The starting design is an antibody Fv modelled against a phage tail assembly protein from Pseudomonadota.

Target sequence: MSISIKKLSDDVFEVIVAKTSTTTHTVTVTDQSLTDLTDDNATKVQLLEFSFNFLLEREPNTSILSSFDINVISRYFSDYRDEVTRWCDES

Starting design: VH: QITLKESGPTLVKPTQTLTLTCTFSGFSLDTDDVQLSWIRQPPGKALEWLASIVSENHSSNNPSLKSRLTVTKDTSKNQVVLTMTNMDPVDTATYYCARRSLKVGEKNGPDVWGQGTLVTVSS VL: DIQMTQSPSSLSTSVGDRVTITCRASQGIRRNRAWYQQKPGKAPKLLIYAASKLQSGVASRFSGSGSGTDFTFTISSLQPEDVATYFCQQRKSSQYTFGQGTKLEIK

The two are predicted to dock like this:
């Protein structure tokens, strides 16, 4: 299983998850979202890598939305923000 | 080896515009995940953050000084330029250029500083 | 927005003594805290980052601790070369706030 991330613009990234099936996701990460989630203690690419590992521990890649803003994750998984904070602190 | 060096005038008159250049080596502001900041220290006083830049679209200024400050970069020359308008004697300080990593696990404040340049504002 | 108070403003003590310096922030903060040493005419030198992590090349007698609004810097056994001014620093996003400093001297 591999995660590939490509920057499309300052705020928009293409994330490709290669498992038994390959899925592509367009994810928006604004500067404000990065600051709110990490207090600028991580890059957008690092946050995306963490977030997709977080999601893939909980659901198959075929269940991940094809397009979303990074803040949507906390609507589905209430522990997401706490896990991001722990990750930033423990790294 | 990472180095930063501030250059520019050491004496300016009140109301003039100060232009300082930070010349750096050992990293790329465009391709490395780093932030470059301007920080000043009046003689005998605390450090004060002025402005930071990551890219042309990602810069920020101290709100108390925001209209006076412009930070730009010239990556072909490995330079970041601070412009500060309407200088006053209270702006007399040593001006530092400093960098930090943006990567998780490598941050909390600048770990590489230039030697600083003293700018005196006097008539 | 975040105000920082650093205490004491100066301290004079003896070689071998334990030194404690505190900073208090007006708001709860995460681990974006650092401590610097500055000698006259020199740029600040990073000693402690991420609240408690020792910077490479820094002596183990230096340490940092604390959580929430309070954080503490300690020199376990003061040495003659430790005469300097020490600053706390906090970062929120791209904005840095520095303490006023503690001037440390040896009797």
């Amino acid at each position: 299983m591999s995660i590939s991330i490509k920057k499309l613009s300052d705020d928009v990234f293409e994330v490709i998850v290669a498992k038994t099936s390959t899925t592509t996701h367009t994810v928006t990460v604004t500067d404000q979202s990065l600051t709110d989630l990490t207090d600028d203690n991580a890059t957008k690419v690092q946050l995306l890598e963490f977030s997709f590992n977080f999601l893939l521990e909980r659901e198959p890649n075929t269940s991940i939305l094809s397009s979303f803003d990074i803040n949507v994750i906390s609507r589905y998984f209430s522990d997401y923000r706490d896990e991001v904070t722990r990750w930033c602190d423990e790294s | 080896q990472i180095t930063l060096k501030e250059s520019g005038p050491t004496l300016v008159k009140p109301t003039q515009t100060l232009t300082l250049t930070c010349t750096f080596s050992g990293f790329s502001l465009d391709t490395d995940d780093v932030q470059l900041s301007w920080i000043r220290q009046p003689p005998g006083k605390a450090l004060e953050w002025l402005a930071s830049i990551v890219s042309e679209n990602h810069s920020s200024n101290n709100p108390s000084l925001k209209s006076r400050l412009t930070v730009t970069k010239d990556t072909s020359k490995n330079q970041v330029v601070l412009t500060m308008t309407n200088m006053d004697p209270v702006d007399t300080a040593t001006y530092y250029c400093a960098r930090r990593s943006l990567k998780v696990g490598e941050k909390n404040g600048p770990d590489v500083w230039g030697q600083g340049t003293l700018v005196t504002v006097s008539s | 927005d975040i105000q920082m108070t650093q205490s004491p403003s100066s301290l004079s003590t003896s070689v071998g003594d334990r030194v404690t310096i505190t900073c208090r922030a007006s708001q709860g903060i995460r681990r974006n805290r650092a401590w610097y040493q500055q000698k006259p005419g020199k740029a600040p030198k990073l000693l402690i980052y991420a609240a408690s992590k020792l910077q490479s090349g820094v002596a183990s007698r230096f340490s940092g601790s604390g959580s929430g609004t309070d954080f503490t810097f300690t020199i376990s056994s003061l040495q003659p070369e430790d005469v300097a001014t020490y600053f706390c620093q906090q970062r929120k996003s791209s904005q840095y706030t520095f303490g006023q400093g503690t001037k440390l001297e040896i009797k």

Every structure and outcome here is a computed prediction, and no binding has been measured. Residues are numbered sequentially along each chain.

The Fv sits over an acidic target loop and its neighbouring helices. VL Asn32, Arg91 and Ser93 hydrogen bond to the target stretch from Asp39 to Asn41, while VL Arg31 and Lys53 reach the target's C-terminal end. VH Val104, in CDR-H3, nestles among target Ala42, Gln46, Trp87, Cys88 and Ser91. VH Asp33 rests on target Thr43, and VH His58 meets target Asp31. Each candidate is built from, and compared with, the best design so far, called the template.

## Candidate 1: VH Gly105

Changing VH glycine 105 to aspartate makes predicted affinity fall sharply. This CDR-H3 glycine only grazes target Ser91, and the variant cannot be placed reliably. An added carboxylate may crowd the site or be repelled by the acidic target.

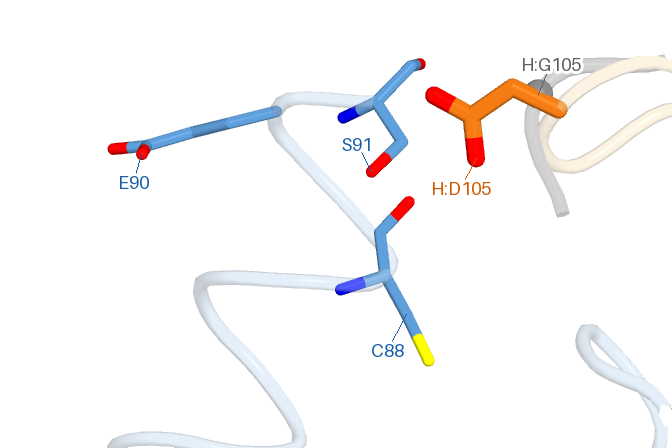
VH glycine 105 to aspartate, overlaid on the template pose, with the old residue gray, the new orange, and target Cys88, Glu90 and Ser91 blue. In every panel, a dashed line is a polar contact in that particular model; the description keeps to bonds found in a majority of the models.

## Candidate 2: VH Asp33 and Val104

Together, VH aspartate 33 to serine and valine 104 to glutamine are expected to reduce affinity greatly. In the template, Asp33 touches target Thr43 and Val104 lies against target Ala42 and Trp87. No dependable complex emerges afterwards. Longer, polar glutamine may suit that partly nonpolar site poorly, though either edit could be responsible.

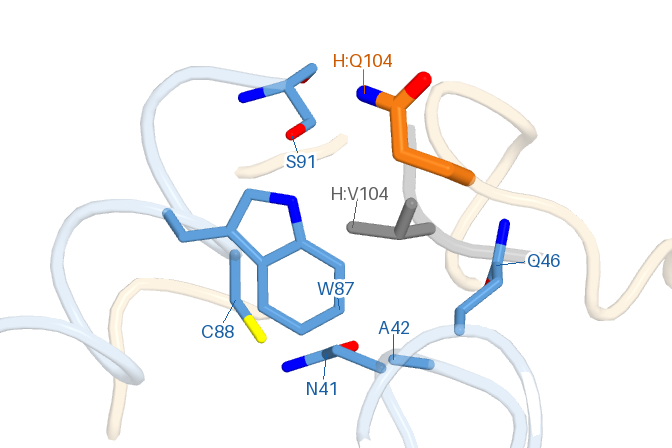
VH valine 104 to glutamine, overlaid on the template pose beside target Ala42, Gln46 and Trp87.

## Candidate 3: VH Arg100 and VL Ser93

With VH arginine 100 to lysine and VL serine 93 to asparagine, predicted affinity falls steeply. Arg100 only brushes target Asp40, whereas Ser93 hydrogen bonds to it and, through its own backbone, to target Asp39. The new contacts are uncertain, but asparagine may be too large for the serine's place.

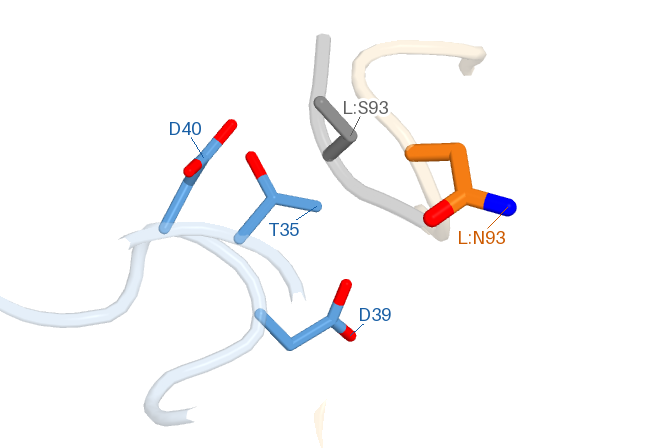
VL serine 93 to asparagine, overlaid on the template pose near target Thr35, Asp39 and Asp40.

## Candidate 4: VH Asn57 and VL Ser93

This candidate pairs VH asparagine 57 to tyrosine with VL serine 93 to arginine, and predicted affinity falls far. Asn57 has no stable contact to lose, which casts suspicion on replacing Ser93. Arginine complements target Asp39 and Asp40 in charge but may not fit, and the modelled complex is too uncertain to tell.

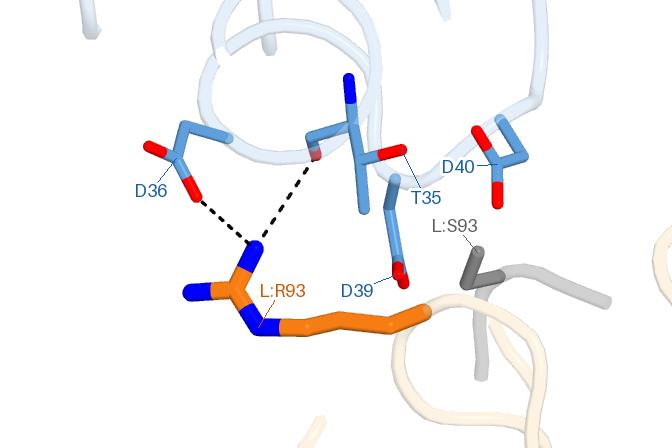
VL serine 93 to arginine, with target Thr35, Asp36, Asp39 and Asp40.

## Candidate 5: VH Gly105 and VL Lys53

VH glycine 105 to alanine plus VL lysine 53 to serine is expected to reduce affinity severely. Both original residues meet target Ser91, with Lys53 hydrogen bonding to its backbone. The variant's placement is unresolved. Serine is probably too short for that bond, and even a methyl group at 105 may disturb CDR-H3.

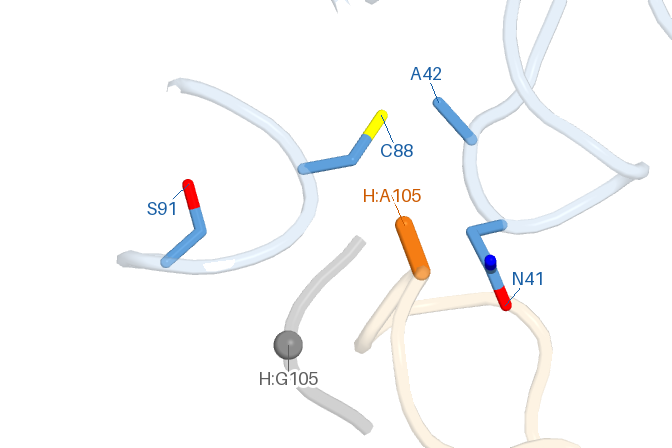
VH glycine 105 to alanine, overlaid on the template pose near target Asn41, Ala42, Cys88 and Ser91.

## Candidate 6: VH Gly105

On its own, VH glycine 105 to serine brings a large fall in predicted affinity. The light touch on target Ser91 gives way to an ill-defined complex. Serine is small and neutral, which suggests that this position needs glycine's lack of bulk or its backbone freedom.

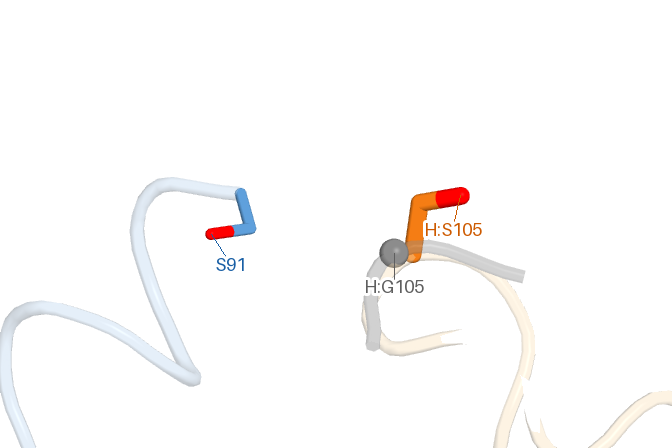
VH glycine 105 to serine, overlaid on the template pose beside target Ser91.

## Candidate 7: VH Asn57

Changing VH asparagine 57 to arginine makes predicted affinity rise. Where asparagine has no lasting partner, arginine reaches from CDR-H2 to form a salt bridge with target Asp10. Neighbouring VH His58 loses its hydrogen bond to target Asp31, but the new charge pair apparently outweighs that cost. This candidate becomes the template.

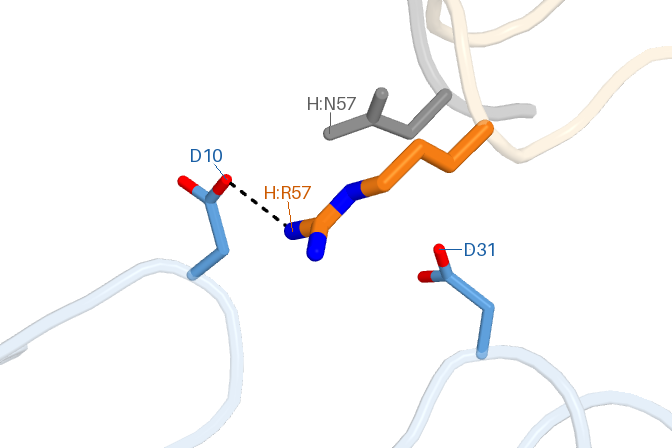
VH asparagine 57 to arginine near target Asp10 and Asp31, with the previous binder overlaid on the new pose.

## Candidate 8: VL Lys53 and Ser94

Combining VL lysine 53 to glutamate with serine 94 to arginine is expected to reduce affinity greatly. Lys53 donates a hydrogen bond to the backbone of target Ser91, which glutamate cannot do, and Ser94 just reaches target Asp40. Without a trustworthy structure, the charge reversal and the added bulk both remain possible causes.

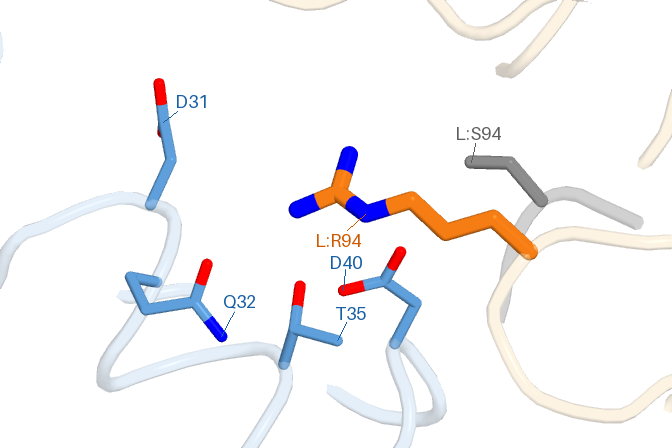
VL serine 94 to arginine, overlaid on the template pose near target Asp31, Gln32, Thr35 and Asp40.

## Candidate 9: VH Asp33 and VL Ser93

After VH aspartate 33 to alanine and VL serine 93 to histidine, predicted affinity falls sharply. The binder has no clear position on the target. Alanine may give up packing against target Thr43, while a ring at 93 could pull the CDR-L3 backbone from its hydrogen bond with target Asp39.

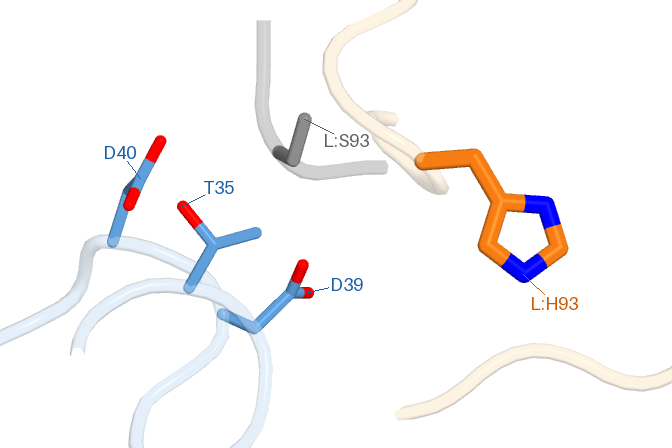
VL serine 93 to histidine, overlaid on the template pose near target Thr35, Asp39 and Asp40.

## Candidate 10: VH Arg100 and VL Lys53

The edits are VH arginine 100 to histidine and VL lysine 53 to asparagine, and predicted affinity falls heavily. In this template Arg100 hydrogen bonds to the target backbone at Asp40, as Lys53 does at Ser91. The replacements cannot be located with confidence, but both sacrifice reach and positive charge beside an acidic surface.

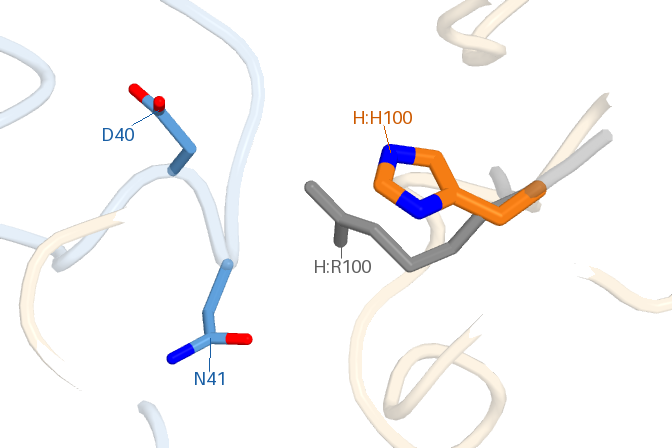
VH arginine 100 to histidine, with target Asp40 and Asn41.

## Candidate 11: VH Gly105

VH glycine 105 to asparagine is expected to reduce affinity by a wide margin. Glycine's faint contact with target Ser91 does not explain this, and the new arrangement is uncertain. Asparagine can often adopt glycine-like backbone angles, so lack of room is a plausible reading, consistent with the aspartate, alanine and serine variants.

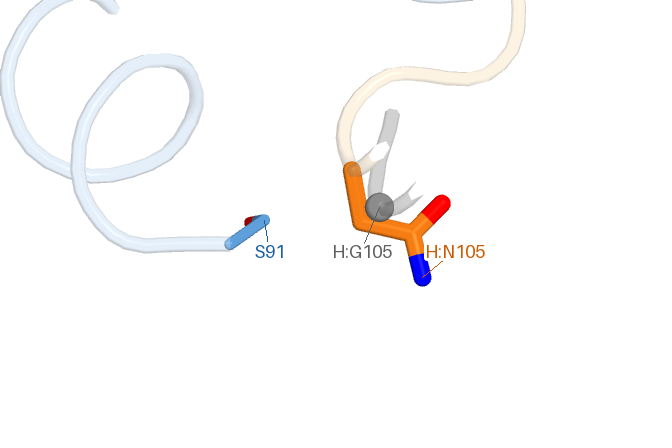
VH glycine 105 to asparagine, overlaid on the template pose beside target Ser91.

## Candidate 12: VH Lys103 and Val104

With VH lysine 103 to methionine and valine 104 to histidine, predicted affinity falls steeply. Lys103 lies along target Thr43, and Val104 occupies the site beside target Trp87. No reliable fit follows. Methionine removes a charge and histidine adds a polar ring, and either might unsettle CDR-H3.

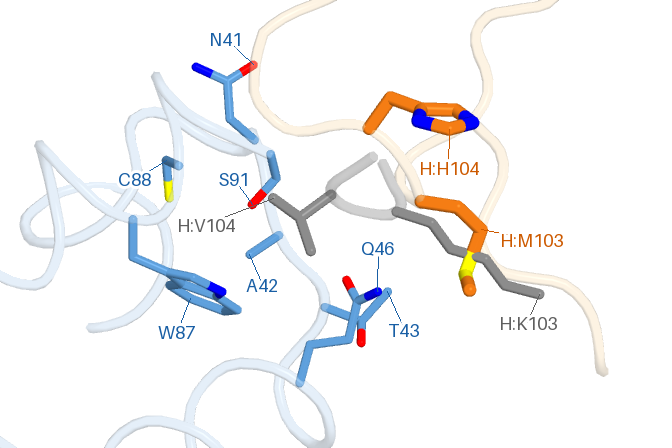
VH lysine 103 to methionine and valine 104 to histidine, overlaid on the template pose near target Ala42, Thr43, Gln46 and Trp87.

## Candidate 13: VH His58 and Val104

Pairing VH histidine 58 to glutamine with valine 104 to threonine produces a large fall in predicted affinity. The template's His58 rests against target Asp31 and hydrogen bonds to target Asp40, while the variant's contacts are undetermined. Threonine keeps valine's shape but swaps a methyl for a hydroxyl, so polarity at 104 may be costly, although losing the histidine could also account for the result.

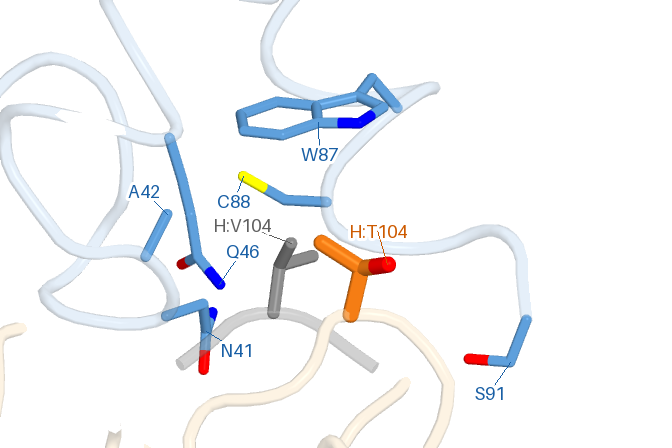
VH valine 104 to threonine, with target Ala42, Gln46, Trp87 and Cys88.

## Candidate 14: VH Ser55 and VL Ser93

VH serine 55 to arginine and VL serine 93 to lysine are expected to reduce affinity strongly. Ser55 skims target Asp31, and the Ser93 backbone bonds to target Asp39. Although both edits put positive charge near aspartates, no convincing complex forms. Space may matter more here than charge.

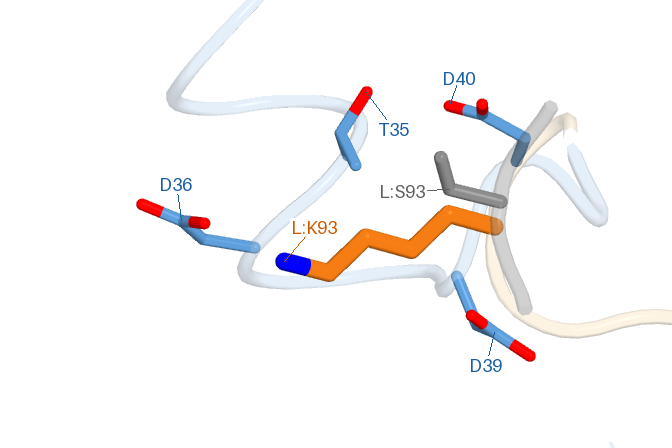
VL serine 93 to lysine, with target Thr35, Asp36, Asp39 and Asp40.

## Candidate 15: VH Asp33 and VL Ile29

When VH aspartate 33 to phenylalanine accompanies VL isoleucine 29 to threonine, predicted affinity falls far. Asp33 sits against target Thr43, and Ile29 scarcely meets target Asp39. With the new geometry in doubt, crowding by the aromatic ring and loosening of CDR-L1 are only possibilities.

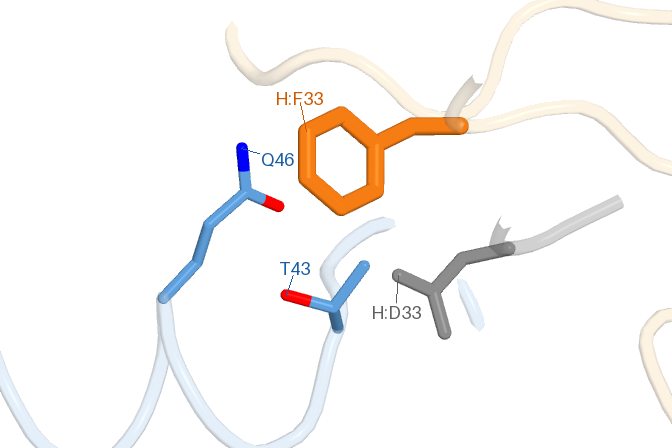
VH aspartate 33 to phenylalanine, with target Thr43 and Gln46.

## Candidate 16: VH Lys103

The single edit VH lysine 103 to leucine is expected to reduce affinity greatly. Lysine's packing against target Thr43 has no dependable counterpart in the variant. Hydrophobic bulk alone seems insufficient, and positive charge, which methionine also lacks, may be what this position needs.

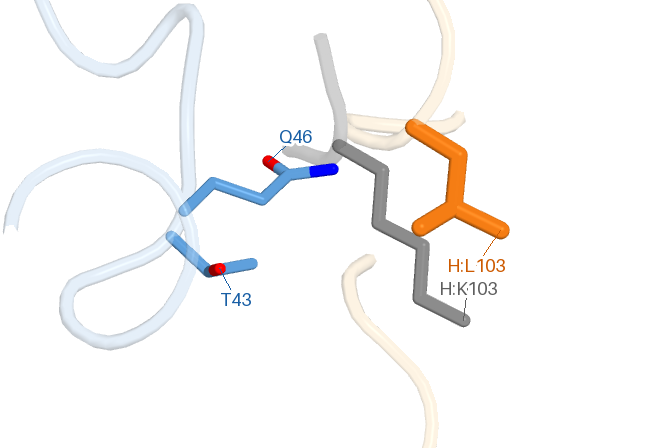
VH lysine 103 to leucine, with target Thr43 and Gln46.

## Candidate 17: VH His58 and Ser59

Together, VH histidine 58 to arginine and serine 59 to lysine are expected to enhance affinity. Arg58 stays against target Asp31 and replaces the hydrogen bond to target Asp40 with a salt bridge. Position 59 has no steady partner before or after, though lysine may add longer-range attraction.

Elsewhere, VH Arg57 now packs against target Asp10, and like charges draw close: VH Asp32 to target Asp10, and VH Arg57 to target Lys44. Neither edit can take sole credit, and both enter the template.

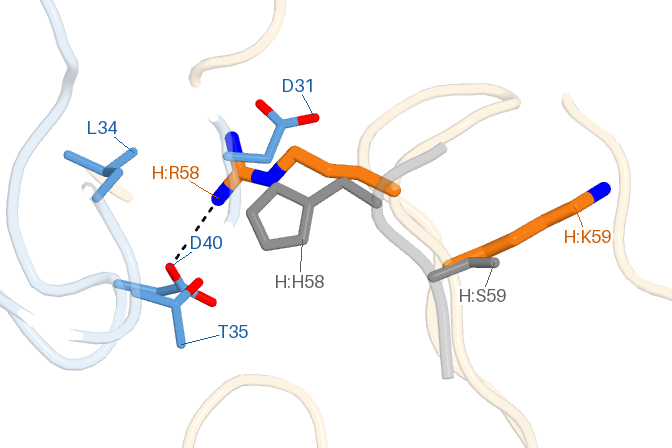
VH histidine 58 to arginine and serine 59 to lysine, with target Asp31, Leu34, Thr35 and Asp40.

## Candidate 18: VH Arg58 and Lys107

With VH arginine 58 to histidine and lysine 107 to proline, predicted affinity rises. Position 58 still touches target Asp31, and its salt bridge to target Asp40 reverts to a hydrogen bond. VH Arg57 loses its packing against target Asp10 and a salt bridge to target Asp31, but also escapes the like charge of target Lys44.

Neither residue at 107 makes lasting contact, so the contacts give no clear explanation. Proline might stiffen CDR-H3, but its effect is not isolated. Both edits are kept.

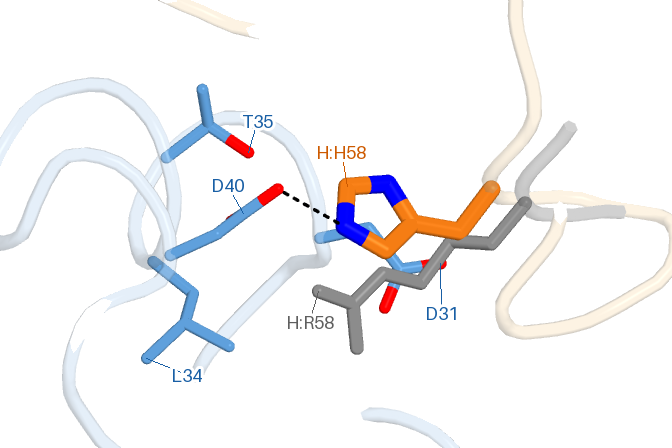
VH arginine 58 to histidine, with target Asp31, Leu34, Thr35 and Asp40.

## The resulting design and the target's preferences

Candidate 18 is the best overall, with predicted affinity far above that of the start. Its net edits are all in VH: asparagine 57 to arginine, serine 59 to lysine and lysine 107 to proline. Its interface is modelled with confidence.

Final design: VH: QITLKESGPTLVKPTQTLTLTCTFSGFSLDTDDVQLSWIRQPPGKALEWLASIVSERHKSNNPSLKSRLTVTKDTSKNQVVLTMTNMDPVDTATYYCARRSLKVGEPNGPDVWGQGTLVTVSS VL: DIQMTQSPSSLSTSVGDRVTITCRASQGIRRNRAWYQQKPGKAPKLLIYAASKLQSGVASRFSGSGSGTDFTFTISSLQPEDVATYFCQQRKSSQYTFGQGTKLEIK

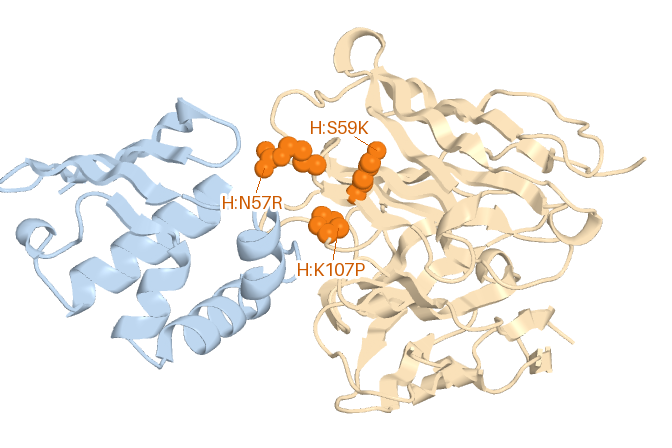
The whole final complex, with the target pale blue, the binder pale orange and side chains that differ from the start as orange spheres.

The predictions favor well-placed positive and polar side chains against this acidic target. A long cation suits VH 57, where arginine ends up bridging target Asp10 and Asp11. Target Asp39, Asp40 and Asn41 are held by hydrogen bonds from VH His58 and Arg100 and VL Asn32, Arg91 and Ser93, while VL Arg31 and Lys53 engage target Asp89 and Ser91. VH 58 accommodates histidine or arginine. VH Lys59 and Pro107 are favored in combination, presumably indirectly.

In CDR-H3, the predictions favor Leu102 against target Asp40, with a backbone bond to target Ala42, followed by lysine at 103, compact nonpolar valine at 104 beside target Trp87, and glycine at 105. The clearest things to avoid are a side chain at VH 105 and leucine at VH 103. Paired edits argue, less directly, against polar residues at VH 104, larger residues at VL 93 even when positively charged, and replacing VH Asp33, VH Arg100 or VL Lys53.